# Fitting a nanobody to a mixed hydrophobic and charged site on an ALF repeat protein

The chemical problem at this site was that greasy and charged side chains sat close together on the same helices, beside a loop with exposed backbone. A binder had to cover the nonpolar surface without stranding a charge or a hydrogen-bonding group. The target was an ALF repeat-containing protein from Actinomycetes, possibly just one domain of it, and the binder was a 122-residue nanobody.

Target sequence: ILADPKSGKAVIREANRALDGTMDDQRAFLETGYRLAQAEDDRVAIARILADPKSGKAVIREANRALDGTMDDQRAFLETGYRLAQGEDDRVAAFRILADPNSSPALRAAASAALDGTLEELRYFIAVGQYQIH

Starting nanobody: QVQLQESGGGSVQAGGSLTLSCAASGYTLSTLIFGWFRQAPGKENEGVAAIELPDGTTTYADSVKGRFTISRDNAKDTVYLRMNSLKPEDTAIYYCASVDYSPVRGQTKLYWGQGTQVTVSS

Nothing here was measured: all structures were models, and every effect on binding was a computed judgment of the modelled interface. Numbering runs sequentially along each chain and follows no antibody scheme.

In the starting model, binder I33, F37, A97, V99 and L110 surrounded target F95. CDR3 ran along target L115 to L119, making backbone hydrogen bonds, while binder E52 and D55 in CDR2 formed salt bridges with target K57. Each variant was built on the running best and compared with it.

## CDR1 and CDR3 around target F95 and R91

F34W+T108D was predicted to be severely damaging. Binder F34 had only grazed target F95, whereas T108 had rested against target R91 and L115 and made a backbone hydrogen bond to G117. The variant could not be placed reliably on the target, so its contacts were unknown. Aspartate might seem a natural partner for the arginine, but a charge beside the leucine could have been costly, as could the bulkier tryptophan.

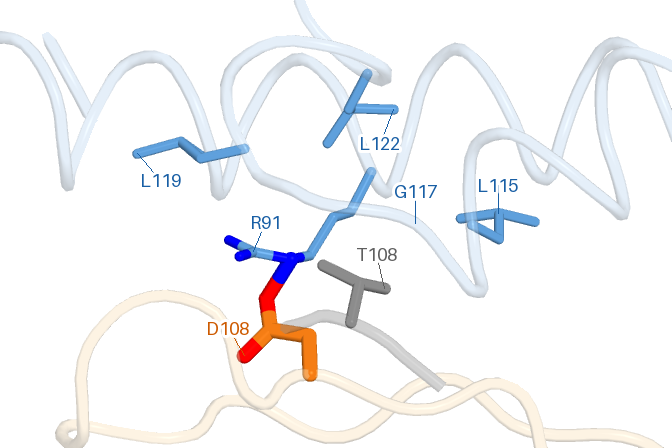
T108D is shown with the old side chain in gray and the new one in orange, near target R91, L115 and G117 in blue. Only one of the repeated predictions is pictured each time, with dashes for its possible hydrogen bonds; a bond that most other predictions lack is treated as absent in the text.

G35A+V99I scored far below the starting design. Binder G35 had lain at the edge of target F95, and V99 had nestled among target R91, F95 and L115. Each substitution added just one carbon, yet no dependable binding mode emerged. I would infer that space was tight at one or both positions.

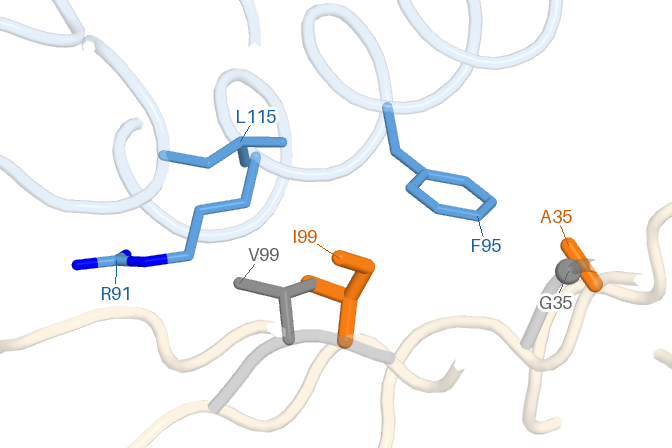
V99I and G35A are shown with target R91, F95 and L115.

For F34L+S98M+V99R, predicted affinity was much lower. Binder F34 and S98 had only skimmed target F95, so V99 was the one substantial contact altered. An arginine there would have brought positive charge into a nonpolar cluster next to target R91. That was a plausible cause, but the placement was too uncertain to confirm it or to clear the other substitutions.

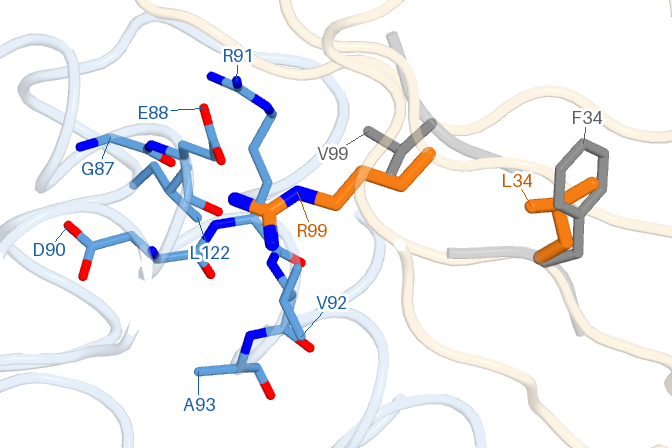
V99R and F34L, laid onto the earlier design's pose, are shown near target E88, R91 and V92.

G35S+G106A had a strongly negative predicted effect. Both binder glycines had made only glancing contact, G35 with target F95 and G106 with target G117, T118 and L119, and the variant had no trustworthy fit. Such light contacts did not explain the loss. Glycine can matter for the room it leaves or the backbone angles it allows, and either might have applied.

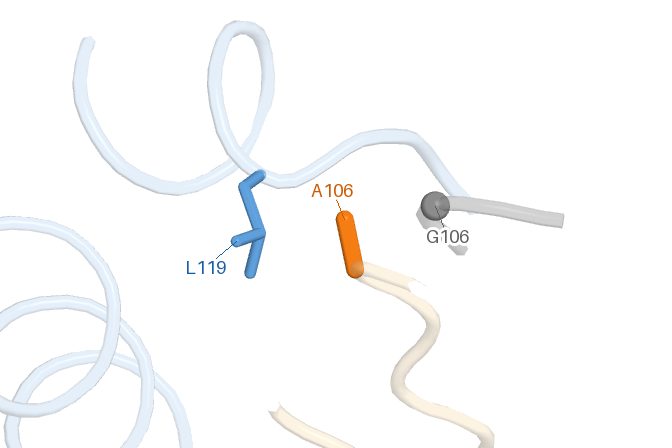
G106A, laid onto the earlier design's pose, is shown beside target L119.

G35N+Y101R+L110D was predicted to bind far more weakly. Besides enlarging binder position 35, it replaced Y101, which had leaned on target R91 and L119, and L110, which had lain against target F95, L98, S112 and L115. The model settled on no convincing arrangement. Putting charges at two packing positions probably cost nonpolar contact, and burying them would have meant stripping away their water.

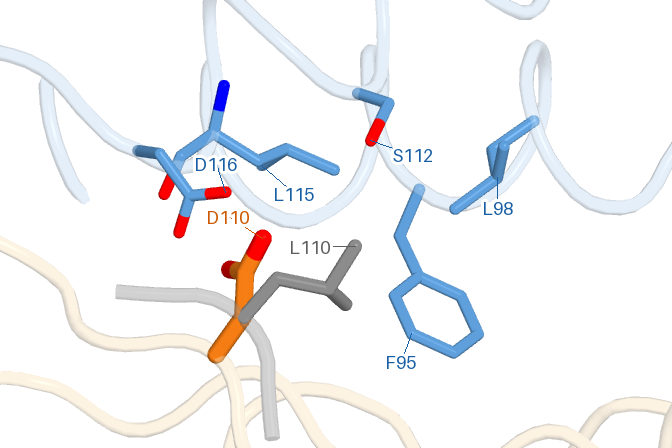
L110D, laid onto the earlier design's pose, is shown among target F95, L98, S112, L115 and D116.

I33R, on its own, was predicted to be very damaging. Binder I33 had sat against target F95, and with arginine in its place the complex could no longer be modelled with confidence. Here the blame fell on a single substitution. The likely reason was that a long cation made a poor replacement for a compact hydrophobe, especially near target R96.

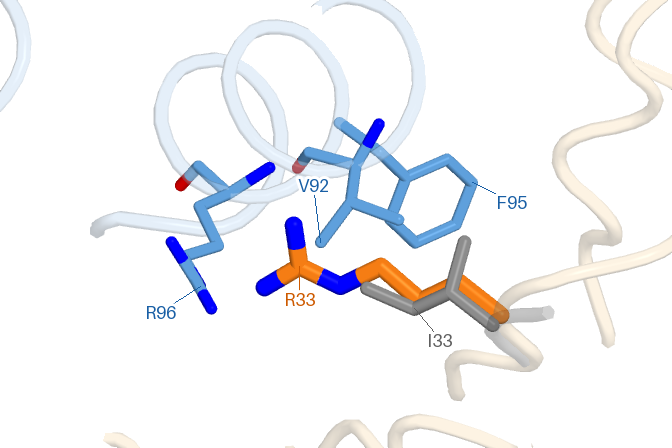
I33R, laid onto the earlier design's pose, is shown with target V92, F95 and R96.

With V99R+T108R, the predicted effect was again strongly negative. Both original binder residues had touched target R91 and L115, so two new positive charges would have flanked an existing one. Repulsion and crowding were reasonable suspects, although no reliable geometry was obtained. The starting design remained the running best.

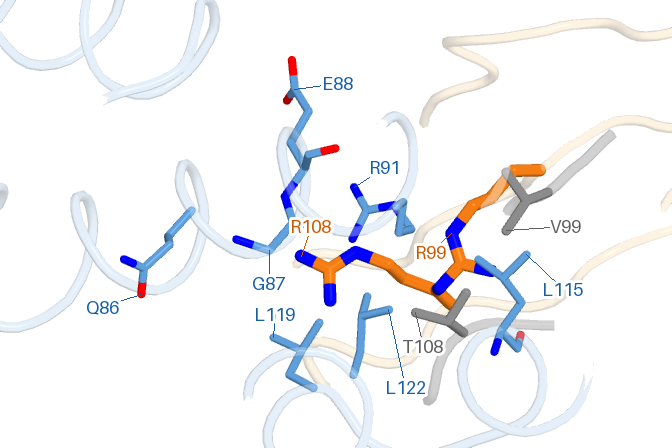
T108R and V99R, laid onto the earlier design's pose, are shown near target E88, R91, L115 and L119.

## CDR3 along the target loop, and the surrounding rim

F34Y+Y101F was predicted to be tolerated, with no clear gain, and was not kept. Binder Y34 brushed target F95 just as phenylalanine had. Binder F101 retained target R91 and L119 and also reached L84, suggesting that the ring mattered more than its hydroxyl. Elsewhere, binder T57 lost its hydrogen bond to target K57.

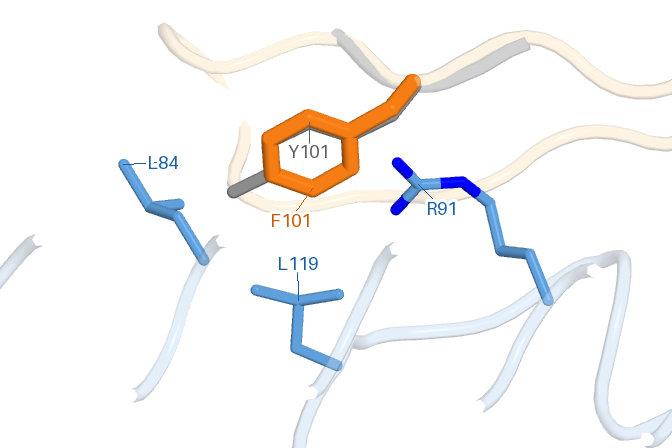
Y101F is shown with target L84, R91 and L119.

L32T+T108S was predicted to bind more tightly and became the running best. Binder L32 had pressed against target E88, while T32 made no lasting contact. Binder S108 kept the contact with target R91 and the backbone bond to G117 but no longer touched L115. Binder I33 gained target V92, and L110 lost its backbone bond to target L115. Taking a greasy side chain off a carboxylate may have helped, or the smaller serine may have let CDR3 settle. The two effects could not be separated.

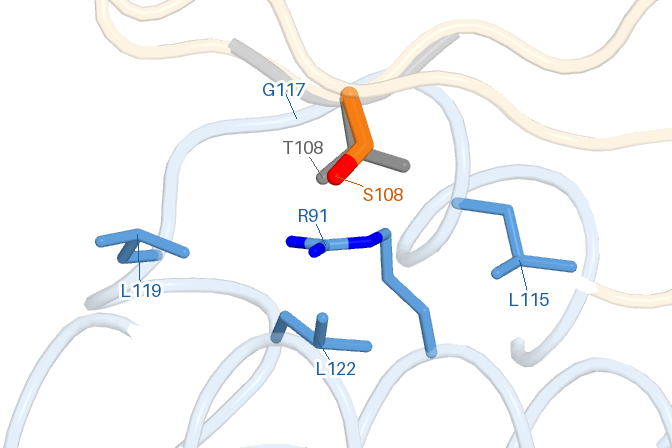
T108S is shown with target R91, L115, G117 and L119.

D55G+R105L+Q107V left predicted affinity about the same and was not carried forward. Binder position 55 gave up its salt bridge to target K57, position 105 stayed clear of the target, and V107 lay against target G117 and T118 as glutamine had. Binder T31 and S108 gained hydrogen bonds to target E88 and R91, respectively, and binder A61 met target P101. Either these offset the lost bridge or it had contributed little.

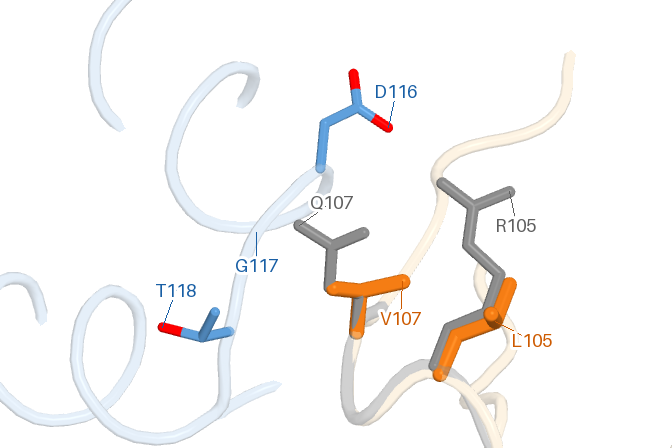
Q107V and R105L are shown with target D116, G117 and T118.

G106E+S108A scored far below the running best. Binder E106 only grazed target T118 and L119, finding no charged partner. Binder A108 kept target R91 and the backbone bond to G117, and added contact with L115. Binder T31 even gained hydrogen bonds to target R61 and E88, and L110 recovered its backbone bond to target L115. The contacts did not account for so large a drop.

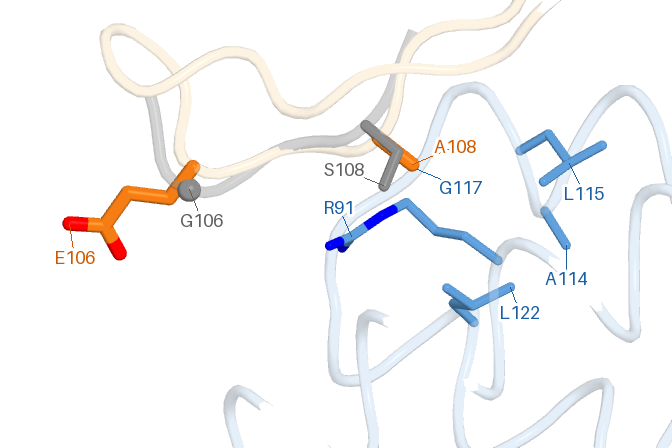
S108A and G106E are shown near target R91, A114, L115 and G117.

The predicted effect of F34L+K109S was neutral, so the running best stood. Binder L34 remained marginal to target F95, and S109 preserved the hydrogen bond to target L115, as expected for a bond between backbones. This also suggested that F34L had not been the main problem in F34L+S98M+V99R, although the background now differed.

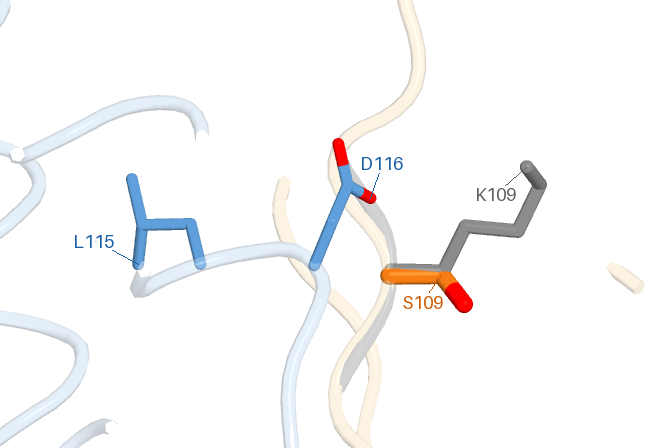
K109S is shown beside target L115 and D116.

## CDR2 and the target's charged residues

E52R+Y101F+G106E was predicted to be advantageous, and all three substitutions were carried forward. Binder E52 had bridged target K57 and R96. Arginine paired instead with target E88 and D89 and kept contact with V92, but sat close to the like charges of K57 and R61. Binder F101 touched target L84, R91 and L119, as tyrosine had in the running best.

Binder E106 now formed a salt bridge with target R83 and met L119 through both packing and a backbone bond. Binder S108 gained hydrogen bonds to the backbone of target L115 and G117, and T32 gained one to target R91. Binder E44 lost a salt bridge to target R108, and L110 lost its packing against target L115. No substitution could take sole credit, but G106E was evidently not harmful in every setting. Its earlier showing may have reflected S108A or the missing charge partner.

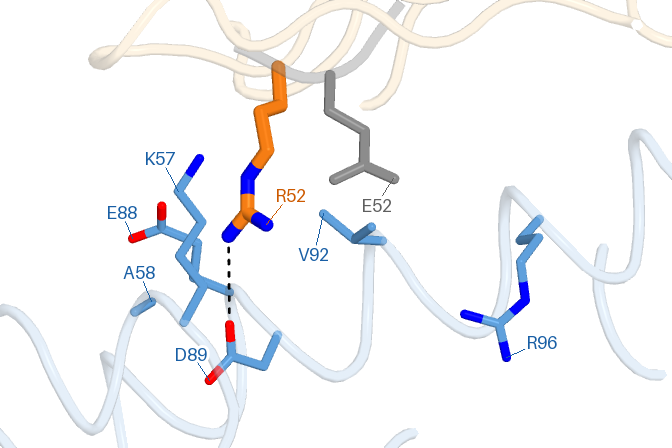
E52R is shown among target K57, E88, D89, V92 and R96.

R52N alone scored above that design and became the running best. Binder N52 gave up arginine's salt bridges but hydrogen-bonded to target E88, still touched V92, and avoided the like-charge contacts with K57 and R61. Binder P54 came to rest on target E88, while binder D55 and E44 formed salt bridges with target R61 and R108, respectively. Binder T32 lost its bond to target R91. In a patch carrying both signs of charge, either glutamate or arginine would have had unfriendly neighbours, which probably favored a neutral amide.

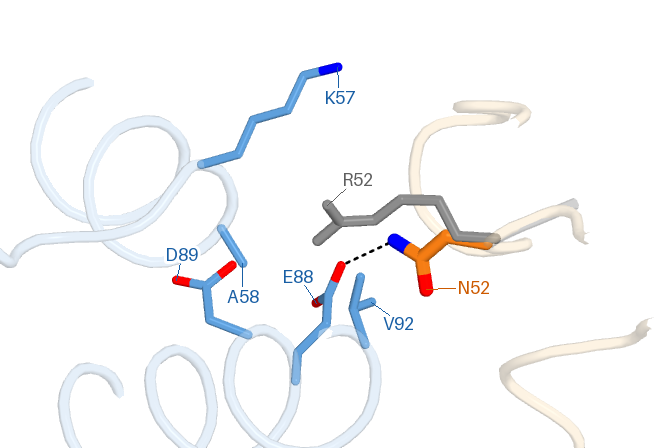
R52N is shown with target K57, E88, D89 and V92.

## CDR3 against target L84, L98 and S112

F101L+S108K+L110R was predicted to bind much more weakly and was discarded. Binder F101 had covered target L84, R91 and L119, S108 had bonded to the backbone of target L115 and G117, and L110 had rested on target L98 and S112. No credible complex was found for the variant. Long cations at a closely fitted serine and a packing leucine were likely culprits, though losing the aromatic ring could also have contributed.

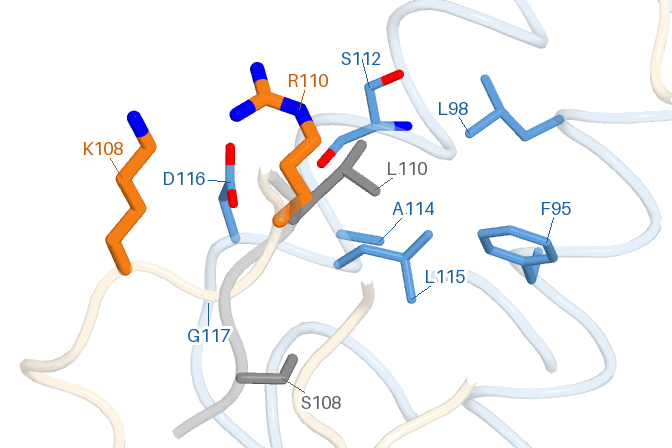
L110R and S108K, laid onto the earlier design's pose, are shown near target L98, S112, L115, D116 and G117.

## The overall best design

The best design was the R52N variant, which differed from the start by L32T+E52N+Y101F+G106E+T108S. Its predicted affinity was far higher than the starting nanobody's, and its interface was modelled with confidence.

Final nanobody: QVQLQESGGGSVQAGGSLTLSCAASGYTLSTTIFGWFRQAPGKENEGVAAINLPDGTTTYADSVKGRFTISRDNAKDTVYLRMNSLKPEDTAIYYCASVDFSPVREQSKLYWGQGTQVTVSS

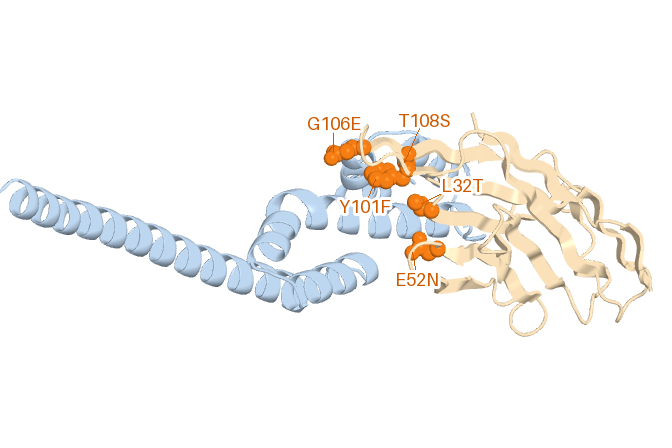
The whole final complex is shown with the target in pale blue, the binder in pale orange and the side chains that differ from the start as orange spheres.

## What this target wanted from a binder

The predictions favored compact nonpolar cover for target F95 and its neighbours, supplied by binder I33, F37, A50, A97 and V99, with L110 and W112 against target L98. They also favored an aromatic ring at binder position 101, over target L84, R91 and L119. Binder residues 106 to 109 followed the target loop through backbone hydrogen bonds, with a small hydroxyl side chain preferred at 108.

Around this core, the best models had neutral polar residues at binder positions 32 and 52, and acids at 44, 55 and 106 facing target R108, R61 and R83, respectively. Binder positions 34, 55, 105, 107 and 109 accepted at least some changes with little predicted effect.

The clearest thing to avoid was arginine at binder position 33. Every variant that put a charge at binder 99, 101, 108 or 110, or replaced G35 or V99, was also predicted to bind much more weakly, although those substitutions were only tested in combination.